The target here is the TIL domain-containing protein from Pristionchus mayeri, and the binder is a nanobody. TIL domains are small folds held together by disulfide bonds.

Target: MSYIVLFAIALVSCVSAQQWSEWKPVNGPCTEPCGMCGTKVVAERTCQSGTCPGDSQKTEVCEKKVCLFPKKTCCVGYKMGLANNHLVCVPK
Starting nanobody: QVQLQESGGGLVQAGGSLRLSCAASGSDVSDADMTWYRQAPGKQREWVATMFDGGDINYASSVEGRFTLSRDNAKNTVYLQMNSLKPEDTAVYYCNLADDDDDYWGQGTQVTVSS

Backbone model:
Amino acid sequence: MSYIVLFAIALVSCVSAQQWSEWKPVNGPCTEPCGMCGTKVVAERTCQSGTCPGDSQKTEVCEKKVCLFPKKTCCVGYKMGLANNHLVCVPK
Amino acid sequence: QVQLQESGGGLVQAGGSLRLSCAASGSDVSDADMTWYRQAPGKQREWVATMFDGGDINYASSVEGRFTLSRDNAKNTVYLQMNSLKPEDTAVYYCNLADDDDDYWGQGTQVTVSS
């Protein structure tokens, strides 16, 4: 009875604590300048030993200002809206 | 295939008025976001006014109270009535039609406001 509980706690602690570093916030550039078509890296972490499950980076969609000619005004899934008296791309 | 044709530009004295037209074919103006932009020499295109597909109309602060955006669905045409024109309004004016997946541009119409 007691061995199973102790082994389960130890396995969870070892896996979680030793593989990934903590998430570090970063201020990466957006891959696109407008239209909610781009992504940017907003956090990263490093695999400290061996192989780590999951992603080493977090990304977010970025740059809500509308695109100008000749680009499409907003990316697929977005439409024009207003914010602070400027055209922006908002979710449909 | 969607096509846009702007017209109504010209030379006018400060304080004067012009009406620009944007005639569309291949898509209904009532089902799209219709936007006017303008571009002065050496500047980027700037937003002037939008009629959203829901019917809401919004203007850039520089033109609000002087410009009026309207629509004639039977002619599939959007109008920009420009009153109290200033030399700063001198630009090429472009119409944009945005539907769900794409947007389209006209070739532009020149507006010149002399002092």

Residue numbers simply count along each chain as shown, so they won't match the usual antibody schemes. Every structure below is a model, and every verdict on binding is a prediction drawn from a computed look at the interface, not a measurement.

In the starting model, the nanobody sat on a patch of the target with two characters. One part is nonpolar: M80, G81, L82 and L87 on strands, with F69 in a nearby loop. The other is polar and positively charged: K72, T73 and K92, all in loops.

The binder met the nonpolar part with F52 (CDR2) against M80 and G81, N58 (CDR2) against L82, D33 (CDR1) against M80, and framework W47 against L82 and L87. Framework R45 and W105 both rested on the target's F69. CDR3 handled the polar part. The backbone of D100 hydrogen-bonded to K92, and the backbone of D101 did the same to K72. The side chain of D103 hydrogen-bonded to T73, including its backbone, while also lying against K72 and T73.

Each step below was tried on the current lead, which at first is this starting design.

## Step 1: D to F at position 100

In terms of binding, D to F at position 100 was predicted to be a step backward from the current lead. D100 sits in CDR3, where its backbone hydrogen-bonded to the target's K92. F100 kept that bond and also laid its ring against K92, while the binder's Y37 picked up contact with L87. More contact didn't mean a better prediction. A likely reason is that a bulky, nonpolar ring is a poor match for a charged lysine. The lead stayed as it was.

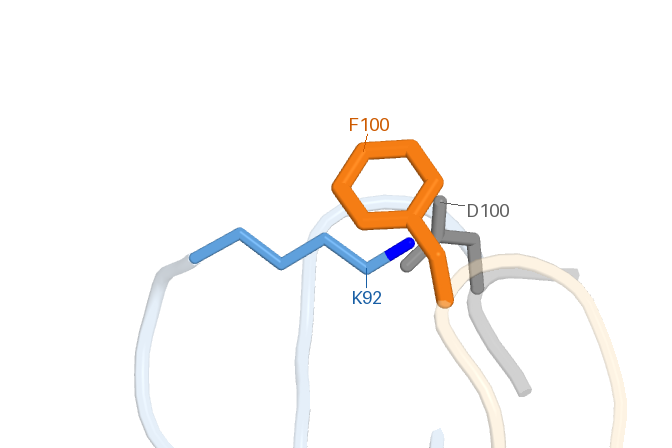
Close-up of D to F at position 100, with the old side chain in gray, the new one in orange and the target's K92 in blue. These views use one predicted model apiece and draw its polar contacts as dashes; the description keeps to bonds found in a majority of the models.

## Step 2: F to H at position 52

Following F to H at position 52, the target was predicted to be bound far worse than by the current lead. F52, in CDR2, had its ring on the target's M80 and G81. With H52 the model found no placement it could trust, so there are no new contacts to read. My inference is polarity: histidine is also a ring, but a much more polar one, and this part of the target is nonpolar. F52 stayed.

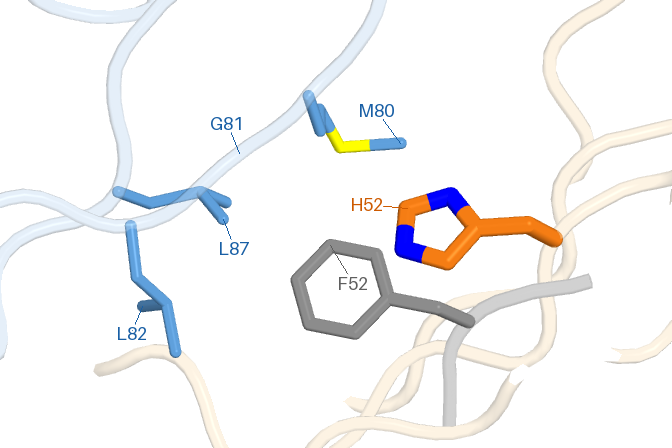
Close-up of F to H at position 52, with the target's M80, G81, L82 and L87.

## Step 3: D to G at position 100

The predicted binding outlook for D to G at position 100 was neutral, about level with the current lead. Glycine has no side chain to offer, yet the hydrogen bond to the target's K92 survived, because the binder's backbone makes it. That suggests the aspartate side chain was adding little in this particular design, even with a lysine close by. It also makes lost charge a weak explanation for the result with F100. The edit wasn't carried forward, so D100 remained.

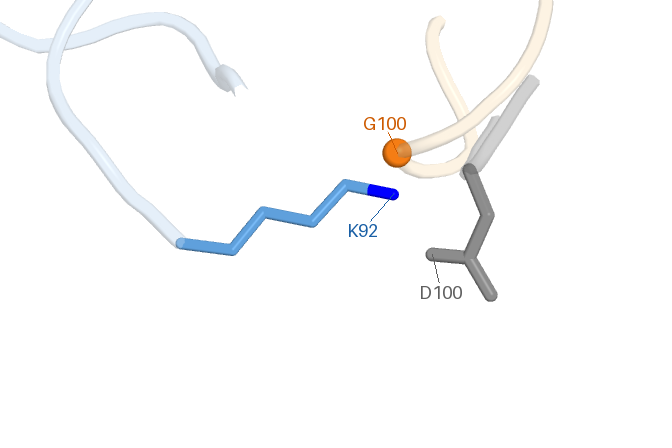
Close-up of D to G at position 100, with the target's K92.

## Step 4: T to Y at position 50 and F to Y at position 52

In terms of binding, T to Y at position 50 together with F to Y at position 52 was predicted to be a large step backward from the current lead. T50 (CDR2) had only grazed the target's L87, while F52 sat on M80 and G81. The model gave no reliable placement for the double variant. Tyrosine's hydroxyl may suit the nonpolar surface under position 52 less well than plain phenylalanine, but two edits came together here, so neither can be blamed yet. Both were dropped.

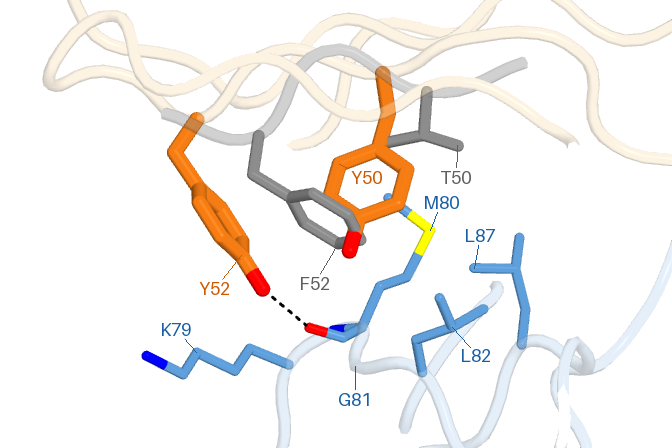
Close-up of F to Y at position 52 and T to Y at position 50, with the target's K79, M80, G81, L82 and L87.

## Step 5: T to D at position 50 and D to M at position 101

Following T to D at position 50 and D to M at position 101, the target was predicted to be bound far worse than by the current lead. T50 had been a marginal neighbor of the target's L87, and D101 (CDR3) had used its backbone to hydrogen-bond to K72. Neither new residue could be placed with confidence. The pair put a negative charge near a leucine and took one away near lysines, and either could plausibly hurt. Nothing here separates them. T50 and D101 stayed.

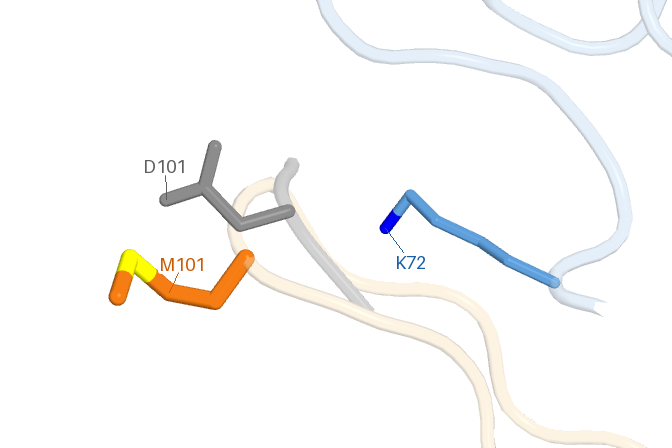
Close-up of D to M at position 101, with the target's K72.

## Step 6: F to Q at position 52

The predicted binding outlook for F to Q at position 52 was strongly negative against the current lead. The phenylalanine ring on the target's M80 and G81 gave way to a flexible, polar amide, and the model no longer settled on a dependable arrangement. As with histidine, the likely problem is polarity facing a nonpolar surface. F52 was kept.

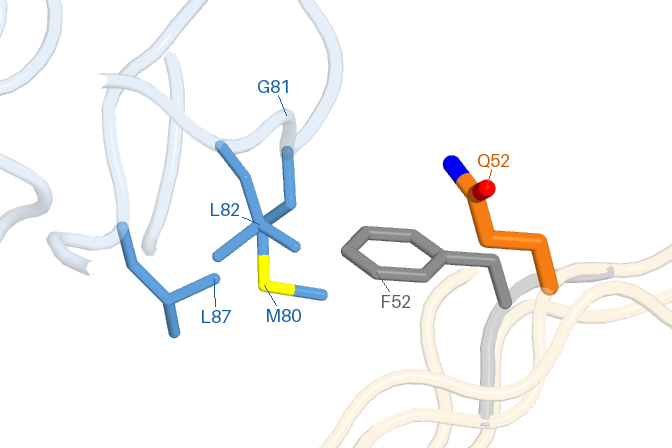
Close-up of F to Q at position 52, with the target's M80, G81, L82 and L87.

## Step 7: D to W at position 33 and D to H at position 100

In terms of binding, D to W at position 33 with D to H at position 100 was predicted to be far behind the current lead. D33 (CDR1) had rested against the target's M80, and D100 had its backbone hydrogen bond to K92. No trustworthy pose came back for the pair. Tryptophan is far larger than aspartate, so crowding at position 33 is a fair suspicion, but the histidine arrived at the same time and the blame can't be divided. Both aspartates remained.

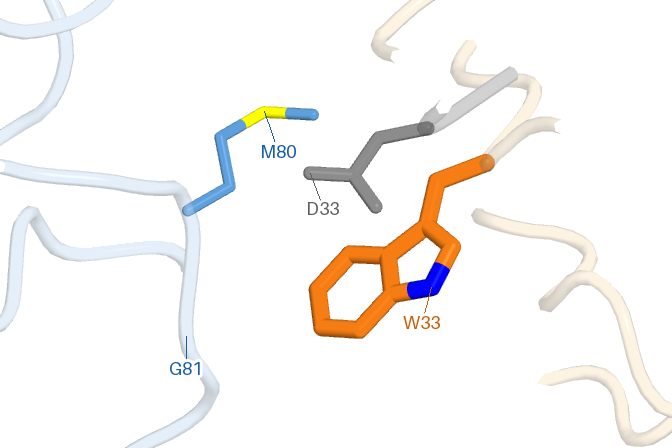
Close-up of D to W at position 33, with the target's M80 and G81.

## Step 8: N to K at position 58 and D to N at position 100

Following N to K at position 58 and D to N at position 100, the target was predicted to be bound far worse than by the current lead. N58 (CDR2) had sat against the target's L82, and D100 had reached K92 through its backbone. The model couldn't place the variant with any certainty. Position 100 had already tolerated an uncharged glycine, so suspicion leans toward the charged lysine facing a leucine. That is a lean and not a proof, since the edits were never split. Neither was kept.

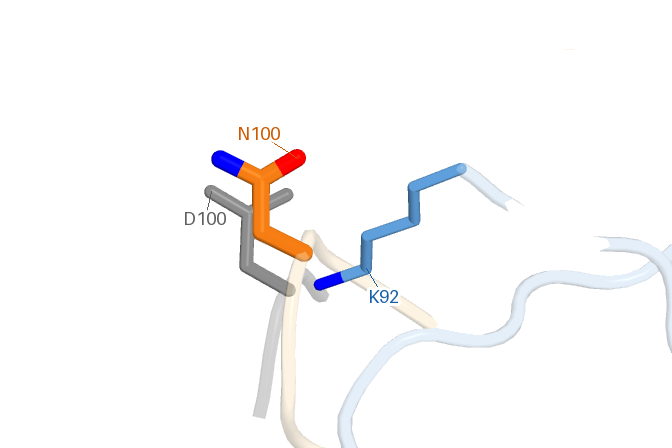
Close-up of D to N at position 100, with the target's K92.

## Step 9: T to I at position 35

The predicted binding outlook for T to I at position 35 was strongly negative compared with the current lead. T35 (CDR1) had made only slight contact with the target's M80 and L87. On paper, a nonpolar isoleucine should like those neighbors, yet the model lost its confident placement. Isoleucine is the larger side chain, so a lack of room is possible, but the contacts don't explain the size of the drop. T35 stayed.

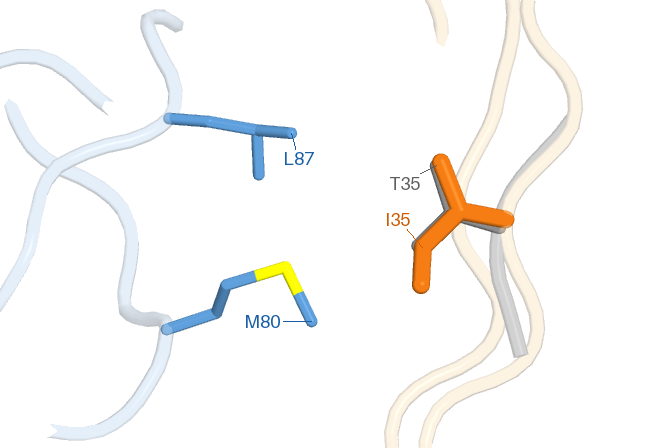
Close-up of T to I at position 35, with the target's M80 and L87.

## Step 10: F to Y at position 52

In terms of binding, F to Y at position 52 was predicted to be a large step backward from the current lead. This time the edit stood alone. F52 had covered the target's M80 and G81, and tyrosine differs from it by a single hydroxyl, yet no dependable pose emerged. The added polarity is the simplest suspect. The result also shows that Y52 was enough by itself to bring a large predicted loss, which leaves the earlier T to Y at position 50 unjudged. F52 held its place.

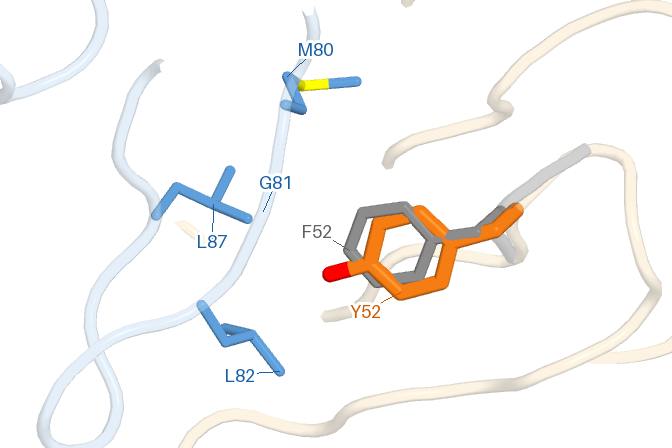
Close-up of F to Y at position 52, with the variant laid onto the earlier design's pose, and the target's M80, G81, L82 and L87.

## Step 11: F to W at position 52 and D to E at position 103

Following F to W at position 52 and D to E at position 103, the target was predicted to be bound better than by the current lead. W52 kept F52's contacts with the target's M80 and G81 and extended to L87. E103 kept the side-chain hydrogen bonds to T73 but no longer lay against K72 and T73. Elsewhere, Y37 reached L87, D101 formed a salt bridge with K92, and D33 lost M80. The larger, mostly nonpolar tryptophan plausibly helped, though the credit belongs to the pair. Both edits were carried forward, so the lead now had W52 and E103.

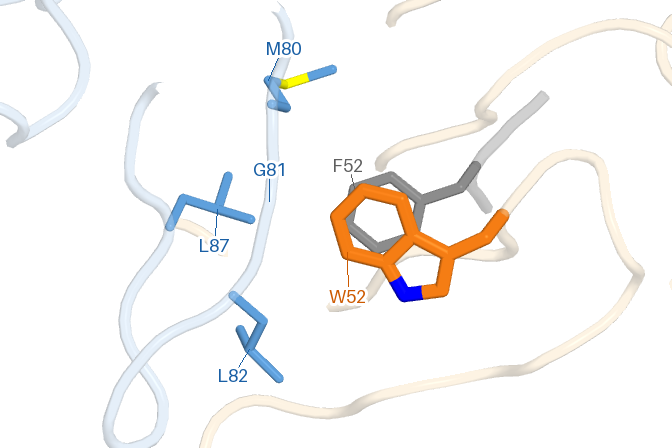
Close-up of F to W at position 52, with the target's M80, G81, L82 and L87.

## Step 12: N to Y at position 58 and E to D at position 103

The predicted binding outlook for N to Y at position 58 with E to D at position 103 was strongly negative against the current lead. N58 had been in contact with the target's L82, and the side chain of E103 had hydrogen-bonded to T73. No reliable placement came back. D103 was the starting residue and had been modelled making those same bonds, so the bulkier Y58 looks the likelier culprit. Still, D103 was never tried alone beside W52. N58 and E103 stayed.

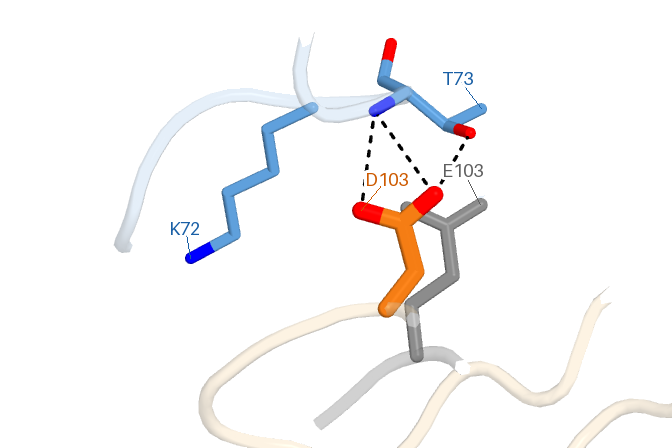
Close-up of E to D at position 103, with the target's K72 and T73.

## Step 13: E to Y at position 103

In terms of binding, E to Y at position 103 was predicted to be neither a gain nor a loss relative to the current lead. The contacts changed a good deal, though. E103's side-chain hydrogen bonds to the target's T73 disappeared, and Y103 lay against K72, T73 and M80 instead, while D33 regained M80. The likely reading is an even trade of polar bonds for aromatic surface. The edit wasn't carried forward, and E103 remained.

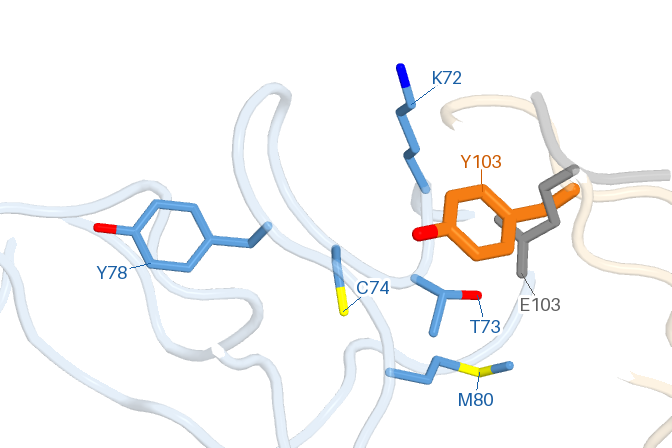
Close-up of E to Y at position 103, with the target's K72, T73, C74, Y78 and M80.

## Step 14: A to I at position 98

Following A to I at position 98, the target was predicted to be bound better than by the current lead. A98, at the start of the CDR3 stretch, had scarcely reached the target's M80. I98 made proper contact with both M80 and T73. D33 also came back onto M80, and S61 hydrogen-bonded to N85. This was a single edit, so the predicted gain is its own. The probable reason is a larger nonpolar side chain meeting a nonpolar methionine. I98 joined W52 and E103 in the lead.

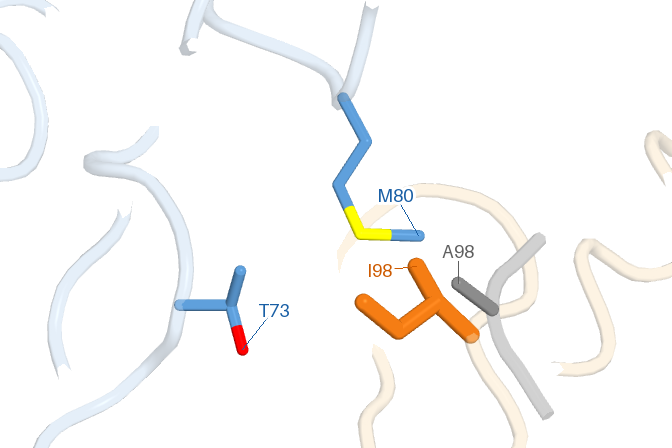
Close-up of A to I at position 98, with the target's T73 and M80.

## Step 15: Y to W at position 59

The predicted binding outlook for Y to W at position 59 was neutral, about level with the current lead. Y59 (CDR2) had only brushed the target's N85, and W59 held no steady contact at all. Several neighbors let go too: Y37 from L87, W47 from N85, and S61 from its hydrogen bond to N85. Those losses would suggest a weaker result, so the contacts don't explain the tie. Y59 was retained.

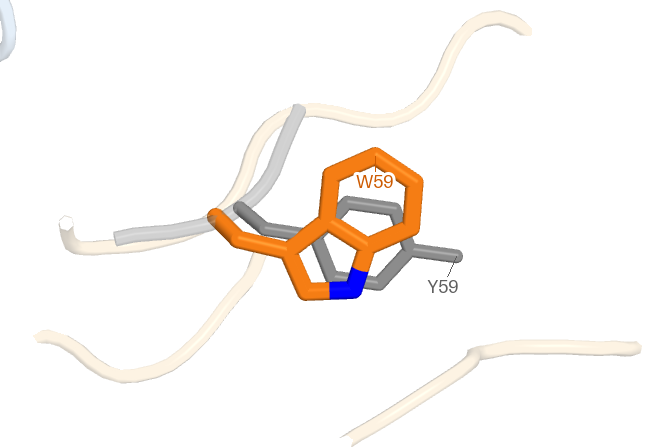
Close-up of Y to W at position 59, where no target residue is close enough to be drawn.

## Step 16: T to I at position 35 and I to E at position 98

In terms of binding, T to I at position 35 with I to E at position 98 was predicted to be a large step backward from the current lead. I35 now touched the target's M80. E98 stayed on M80 but gave up T73, and D33 lost M80. A charged glutamate is a poor match for methionine, which may be part of it. T to I at position 35 had also been predicted to do badly alone, in the earlier lead, so the two can't be separated. Neither was kept.

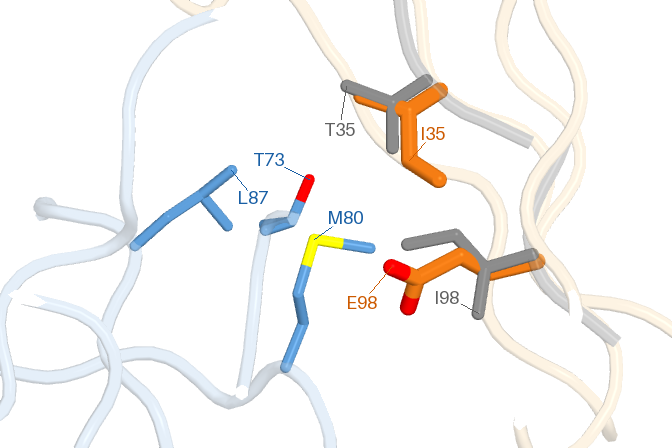
Close-up of I to E at position 98 and T to I at position 35, with the target's T73, M80 and L87.

## Where it ended up

The overall best was the lead from step 14, which differs from the starting design by F to W at position 52, D to E at position 103 and A to I at position 98. It was predicted to bind far better than the start, with moderate confidence in the modelled interface.

Final nanobody: QVQLQESGGGLVQAGGSLRLSCAASGSDVSDADMTWYRQAPGKQREWVATMWDGGDINYASSVEGRFTLSRDNAKNTVYLQMNSLKPEDTAVYYCNLIDDDDEYWGQGTQVTVSS

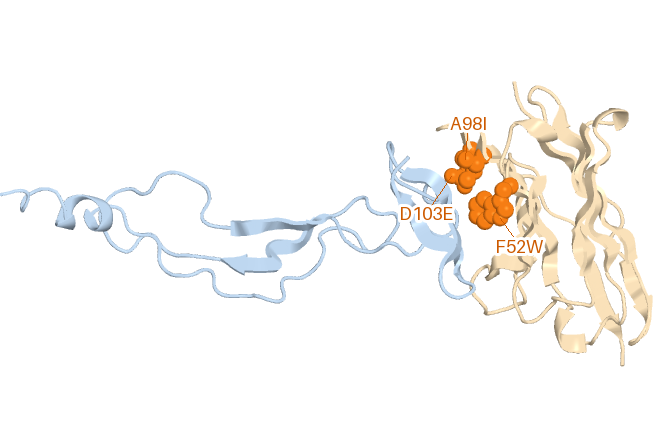
The whole final complex, with the target in pale blue, the binder in pale orange and the side chains that differ from the start as orange spheres.

## What this target wants from a binder

The predictions favor a large, mostly nonpolar ring at position 52, over the target's M80, G81 and L87. F worked and W came with a gain, though alongside D to E at position 103. H, Q and Y were each predicted to be far worse alone, so avoid adding polarity there. Position 98 favors a nonpolar side chain that fills space against M80 and T73. I beat A, and E looked bad, though only in company with I35.

Position 103 is more forgiving. D and E can both hydrogen-bond to T73, and Y came out level with E by packing instead. Near K92, acidic residues make sense: in the final model, D100 and D101 both form salt bridges with it. The evidence is softer than the chemistry, since G100 cost nothing in the starting design. A bulky F at 100 was worse, and M at 101 failed only as part of a pair.

Position 58 is best left as N against L82, since K and Y both appeared in pairs that were predicted to fail badly. Leave T35 alone too, as isoleucine did badly there by itself and again in a pair. Changes at 50 and at D33 only ever appeared in failing pairs, so caution is all they support. The framework contacts from R45 and W105 to F69, and from W47 to L82 and L87, were never edited, and keeping them is the sensible default.